Fitting a minibinder to a DUF934 protein from Rhodoblastus

This site asks a binder to handle charge and grease together. Arginines and aspartates lie among exposed hydrophobic side chains and small loop residues, so covering a nonpolar patch can also mean burying a polar group that needs a partner. The target is a DUF934 domain-containing protein from an unclassified Rhodoblastus, and the binder has 71 residues. All structures and binding outcomes here are computed, with no measured affinities behind them.

Target sequence: MLLLDRQGEKVDSFAHLQDGEKIAGKTPIVPLAALEAELAVQGGAPLGVLVENNVRTAELEPYFGTLALIAIRFPSAADGRGFSLARQLREHGFTGLLRASGPLFSDQFPQALACGFDEVEIPDASAARQPVEHWLAARNRITLAYQHEHGLGESILDLRRARTLEKNLNGAKNV

Starting binder: QKFDFDIDFEGYDEEFVYNRAYNILDLFGVPATDENLEKMMKFLLKLYETEEYTFESHEKAEDFAKELAKQ

Backbone model:
């Protein structure tokens, strides 16, 4: 797995369970179905959760104060539901680490960051064909466009709609 | 209704498709005109319908963006 944030490649302090077992020296990431049981035994230790992209924010809100990490599974780069979920989690007050986990492409890094993801976790087969430099270059081109945006969840489409409204308000078309 | 494009998004989120089309065009220096965006979004939607978005799918999307640059 390749792990990236805004600064580039990083060492992962978390680990998904492997065959139901925790990895020594790592903070566990457990599936949502195991979350309540794990909270009962962790005694306040840091914990991450892995969720599917169709989970409702209400299912997670009770845990916002205790979770160190929410990882949202991306089954495919064609499935945009994880971006919407991330935006909703931030809007509803989650301030911990938010991770996109799956076979994303580097062109999607700016959208992930704009939706409130801190990190992307990429399978080795996908990462091998996408150097870290491509992710950072994509970030740089779009991040400059976002410097004047102030809210999480604003998008390039929102900016287009705002510009269309301004154009329509500023006058009629010349003939 | 508010959307300028004649596109059937087939249940995909408009914002997801639009933003990805914009980002791919921008990465290849292709002007994000309404014509180019509409073409790119339709192409992406076709790729999403038929198979999982693989590296082969992504290469087709990049090649399509490059062809738009020649227009």

Each design is compared with the parent, the best design so far. Every residue numbered above 71 belongs to the target.

The first design makes Y53T in a binder loop, where the tyrosine rests against target A77, A78 and F105. It is predicted to impair binding severely. Threonine reaches only A78, and although binder H58 gains a hydrogen bond to D107, R20 loses its bond to the A77 backbone and F55 leaves S126. A short side chain probably cannot span the gap that the ring fills.

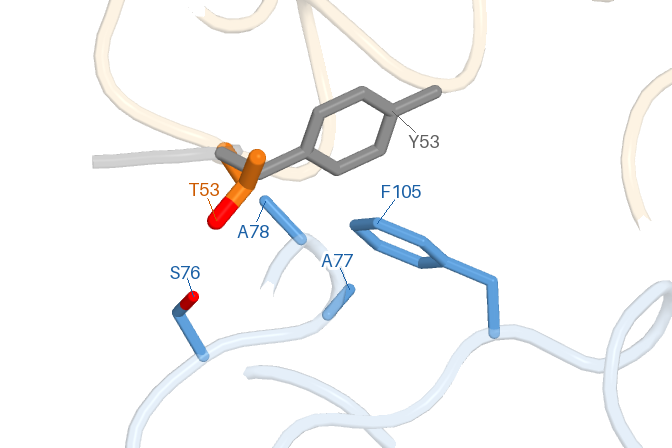
Y53T beside target A77, A78 and F105, with the old side chain gray, the new one orange and the target blue. These views use one predicted model apiece and draw its polar contacts as dashes; the text counts only contacts that most of the models share.

In the binder's first helix, E14I replaces a glutamate that forms a salt bridge with target R161. Predicted binding falls sharply, and the complex cannot be placed reliably. Isoleucine offers the arginine no countercharge, which may account for part of the loss.

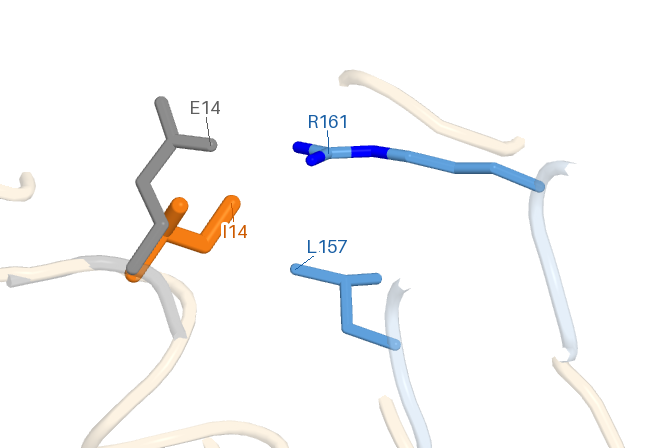
E14I with target L157 and R161.

The next design combines E15Q, N19F and Y48W. Binder E15 pairs with target R87, hydrogen bonds to S155 and touches L157, though it lies near the like charge of D158. N19 bonds to the L157 backbone, and Y48, in the second helix, leans on A78. The set is predicted to impair binding greatly and yields no trustworthy pose. Lost polar bonds and added bulk are both plausible causes, but cannot be separated.

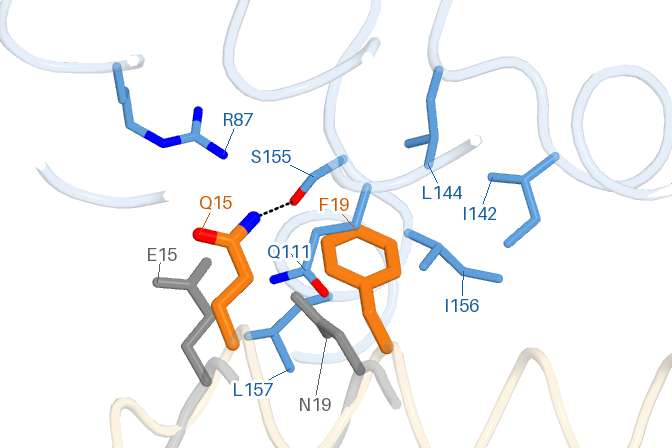
E15Q and N19F among target R87, Q111, S155 and L157.

Y53R puts a long, charged side chain in place of the ring that covers target A77, A78 and F105. Predicted binding is far worse, and the binder's placement becomes uncertain. Taken with threonine, this suggests that length is not enough and that the patch prefers a broad aromatic face.

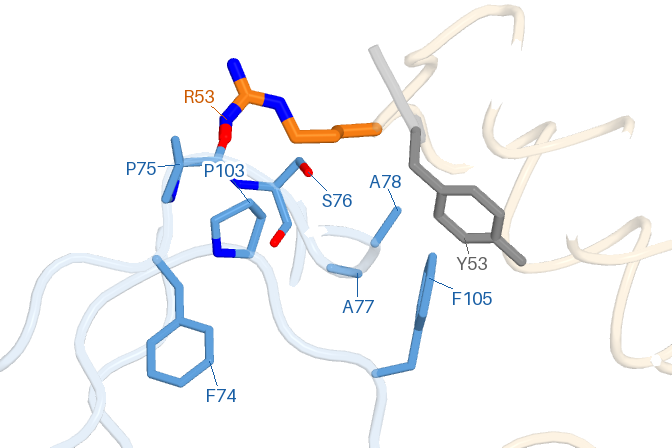
Y53R near target A77, A78 and F105.

In the third helix, F55I trims a phenylalanine lying across target F105, S126, R129 and Q130. Predicted binding is essentially unchanged, so the parent stays. Isoleucine keeps F105 and R129. Binder N23 gains a bond to the D107 backbone and E56 a salt bridge to R129, while R20 lets go of A77. This ring appears dispensable.

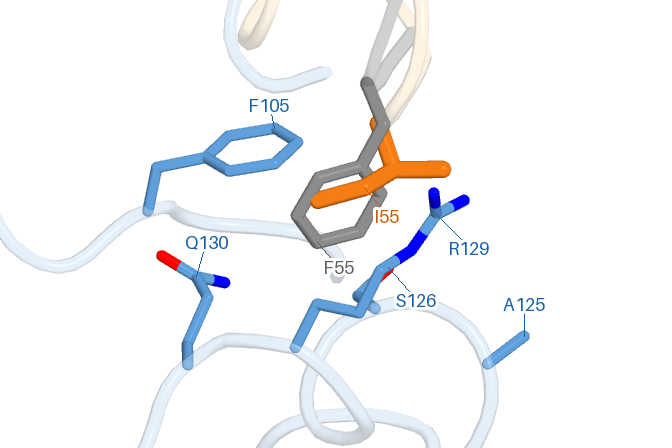
F55I with target F105, S126, R129 and Q130.

Y48L exchanges the tyrosine that touches target A78 for a smaller hydrophobe. This is predicted to impair binding badly, and no dependable pose emerges. So modest a contact hardly explains the loss, and the ring may also support the binder's own fold.

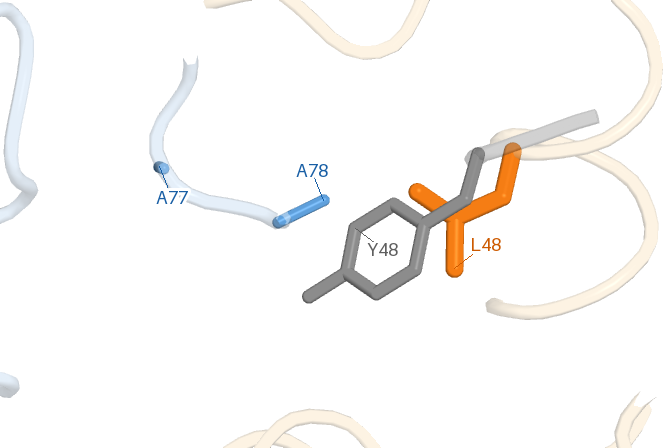
Y48L beside target A77 and A78.

E59Q neutralizes a third-helix glutamate paired with target R129. The prediction hardly moves, and the mutation is not kept. Glutamine finds no lasting partner, so this salt bridge seems to add little, perhaps because water competes well for both charges.

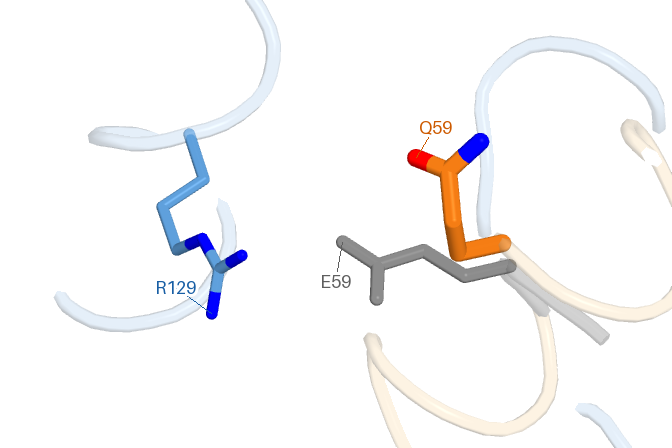
E59Q and target R129.

D26A and F55M come together. Binder D26, in the first helix, engages target R141 through a salt bridge, packing and a backbone hydrogen bond, while F55 covers F105, S126, R129 and Q130. The pair is predicted to improve binding and becomes the parent. Alanine now touches I142, methionine retains all the ring's partners except S126, and binder Y22 bonds to E149. E15 moves away from S155 and D158, and E14 loses R161, so that bridge alone is unlikely to explain the E14I result. Better nonpolar fit may outweigh the lost charge pairs, though neither mutation can be credited separately.

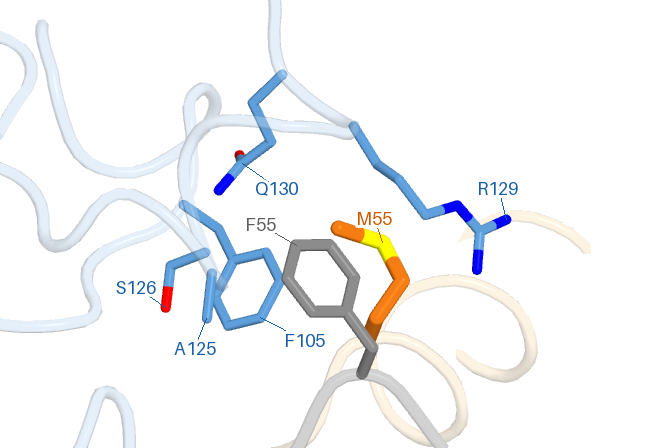
F55M against target F105, R129 and Q130.

Another design makes F16V, D34S and H58I. In this parent, F16 sits on target A78, G80 and F83, D34 has no stable partner, and H58 touches F105 and D107. A large loss of binding is predicted, without a reliable pose. Two beta-branched residues enter helices, which could strain them, but the responsible change is unknown.

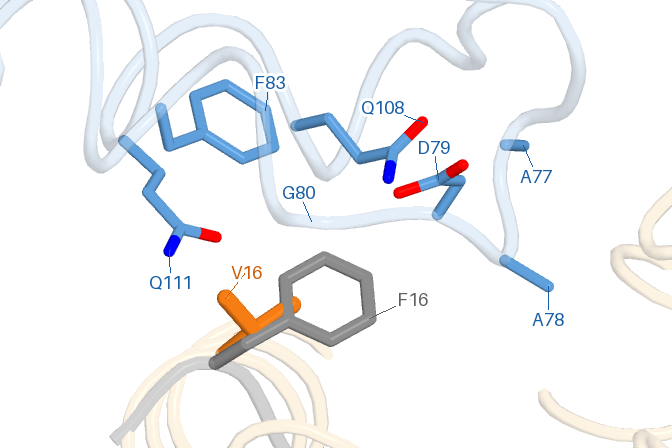
F16V near target A78, G80 and F83.

F16N alone makes a polar residue of the first-helix ring on target A78, G80 and F83. It is predicted to improve binding and is carried forward. Asparagine stays against G80 and hydrogen bonds to Q108 and the A77 backbone. Binder E14 and E15 recover their earlier neighbors, while the R20 bond to A77, the Y22 bond to E149 and the A26 contact with I142 disappear. The likely lesson is that this hydrophobic-looking spot has polar groups that a small amide can satisfy and a ring cannot.

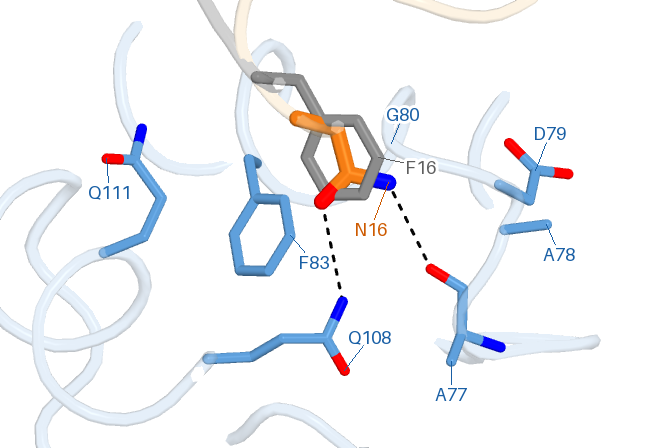
F16N among target A77, G80, F83 and Q108.

F5L, D34S and E59R are tried as a set. Binder F5, in the opening loop, lies on target R160, D34 now forms a salt bridge with that arginine, and E59 pairs with R129. Together they are predicted to impair binding heavily, leaving the pose unresolved. Since neutralizing E59 was tolerated earlier, repulsion between R59 and R129 is a reasonable suspect, as is stripping R160 of both ring and acid.

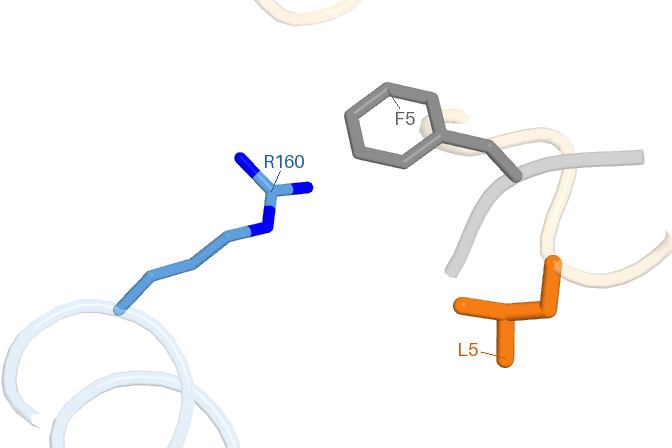
F5L and target R160.

D4N, F28N and M55N introduce asparagines. Binder D4 packs and pairs with target R160 and bonds to T164, F28 makes no persistent target contact, and M55 touches F105, R129 and Q130. This combination is predicted to improve binding and takes over as parent. N4 and N28 have no steady target partners, whereas N55 bonds to the backbone of A125 and S126 and rests on R129. Binder A26 gains a backbone bond to R141, and Y22 leaves I142. The bonds from N55 are an attractive explanation, but no design isolates them.

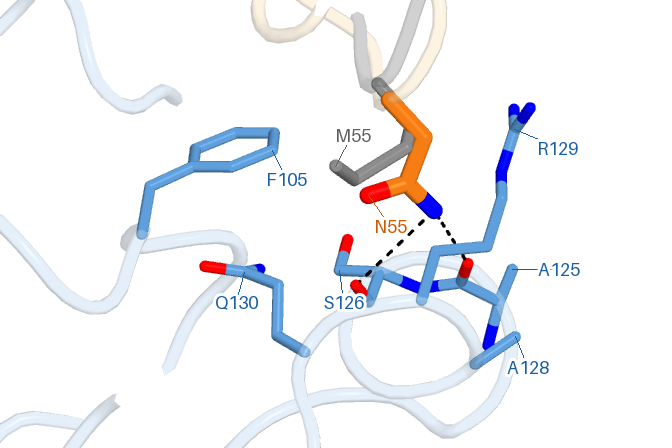
M55N with target A125, S126 and R129.

A26T enlarges a residue that holds target R141 by a backbone hydrogen bond. The effect on predicted binding is neutral, and alanine stays. Threonine keeps the bond and adds contact with I142, apparently too little to matter.

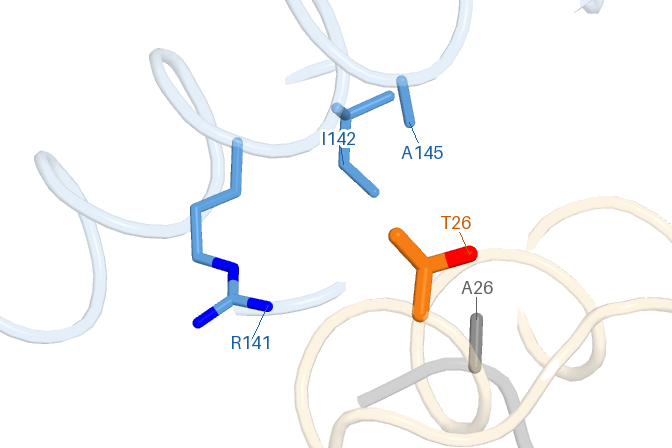
A26T beside target R141 and I142.

Y18T, L27T and Y53Q alter residues spread along the interface. Binder Y18 lies on target I156, L157 and R160, L27 on D107, A138 and R141, and Y53 on F105. The design is predicted to impair binding, and the binder shifts. T18 touches L144 and I156, T27 bonds to R141, and Q53 only grazes F105 and the loop around A77. Binder E15, N19 and R20 find new contacts, but N16 loses G80 and Q108, and N19 loses Q111. Shrinking these side chains probably loosens the packing that holds the first helix in register.

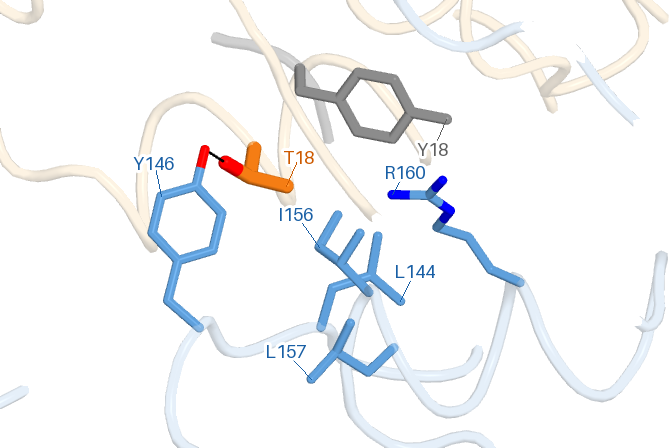
Y18T near target L144, I156, L157 and R160.

F3Q and E59Y change a loop phenylalanine touching target T164 and the glutamate paired with R129. Predicted binding weakens. Q3 makes no lasting contact, while Y59 lies along R129 and hydrogen bonds to it. Given the earlier tolerance at position 59, the missing ring at 3 may be the cause, although this pair cannot establish that.

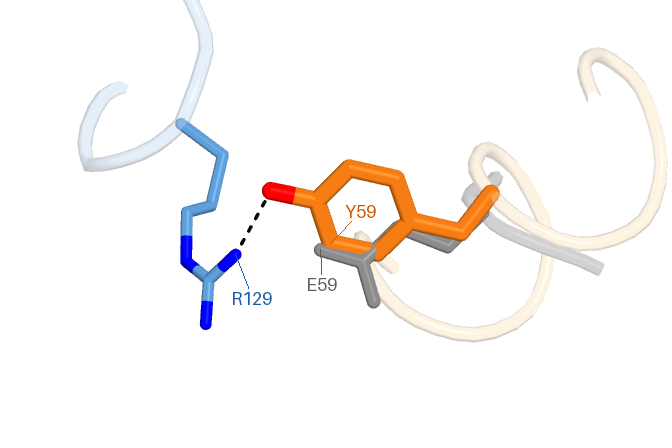
E59Y and target R129.

F3H swaps the same ring on target T164 for a smaller, more polar one. It is predicted to impair binding drastically, with no credible pose. The T164 contact does not explain so large an effect; position 3 may need a hydrophobic residue to organize the binder itself.

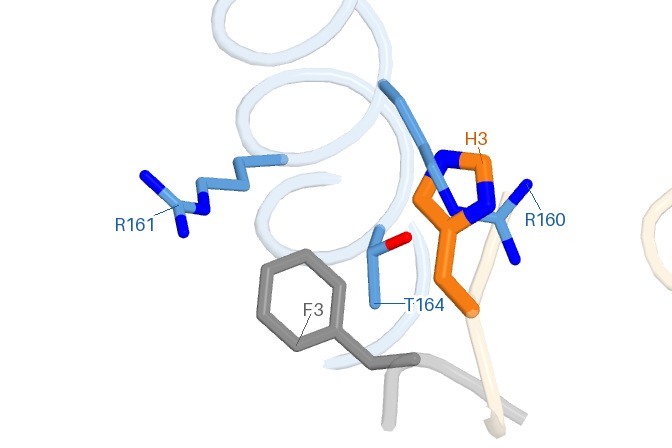
F3H near target R160, R161 and T164.

N16F and Y22F restore a ring and remove a hydroxyl. Binder N16 touches target G80 and bonds to A77 and Q108, while Y22 rests on I156. The pair is predicted to impair binding. F16 returns to A78, G80 and F83 without the hydrogen bonds, and F22 has no steady contact. This agrees with the earlier preference for asparagine, though Y22F may contribute.

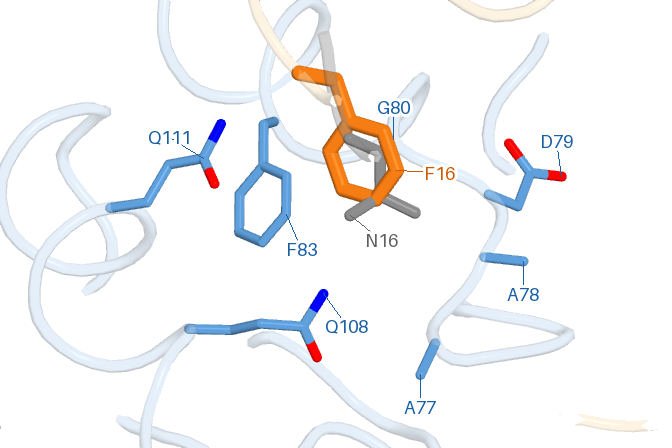
N16F among target A77, A78, G80, F83 and Q108.

F3M and D34E replace the ring on target T164 and lengthen the acid paired with R160. Predicted binding stays about level, and the parent is retained. Neither new residue holds on to the target, so both contacts look expendable. That methionine is tolerated, unlike histidine or the design with glutamine, suggests that hydrophobicity is what counts at position 3.

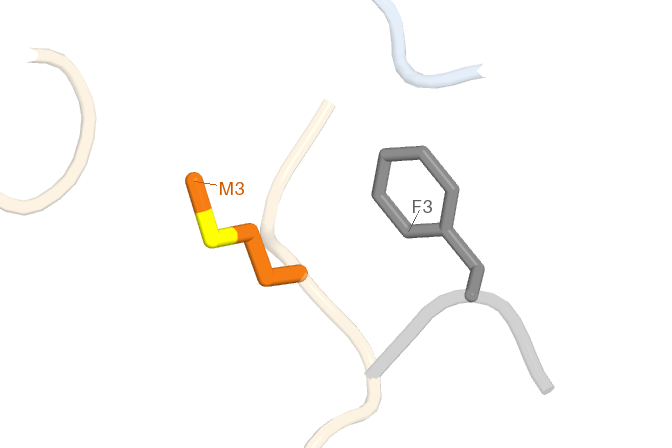
F3M, with no target residue near enough to be drawn.

The best design overall carries D4N, F16N, D26A, F28N and F55N, the last by way of methionine. It is predicted to bind far better than the start, and its interface is modelled with confidence.

Final binder: QKFNFDIDFEGYDEENVYNRAYNILALNGVPATDENLEKMMKFLLKLYETEEYTNESHEKAEDFAKELAKQ

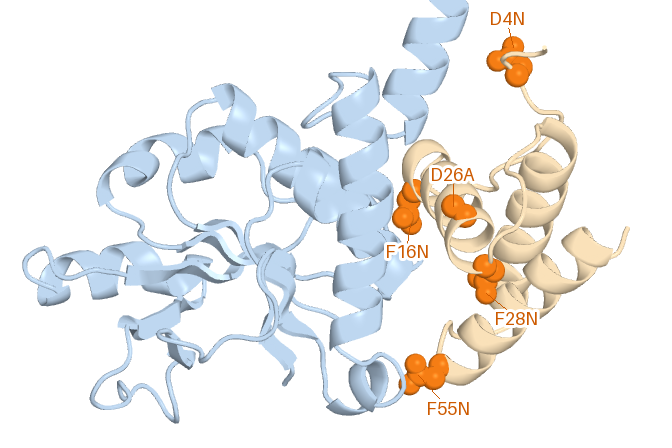
The final complex, with the target pale blue, the binder pale orange and the side chains that differ from the start as orange spheres.

The predictions favor a binder whose first helix carries most of the interface. They favor a small amide at 16 for target A77 and Q108, acids at 14 and 15 facing R161 and R87, and an aromatic at 53 on F105, with tyrosine kept at 48 beside A78. Y18 on the I156 and L157 patch and L27 near A138 are best left bulky, although the evidence for them and for E15 comes from combined mutations. R20 stays paired with D107 but is never varied.

Position 3 appears to need a hydrophobic side chain, 26 can be small and neutral, and 55 accepts several kinds, including an asparagine that reaches the target's backbone. The salt bridges from 4, 26, 34 and 59 look individually optional. The predictions argue against losing the rings at 48 and 53, putting isoleucine at 14 or a polar residue at 3, and, less certainly, facing R129 with a positive charge.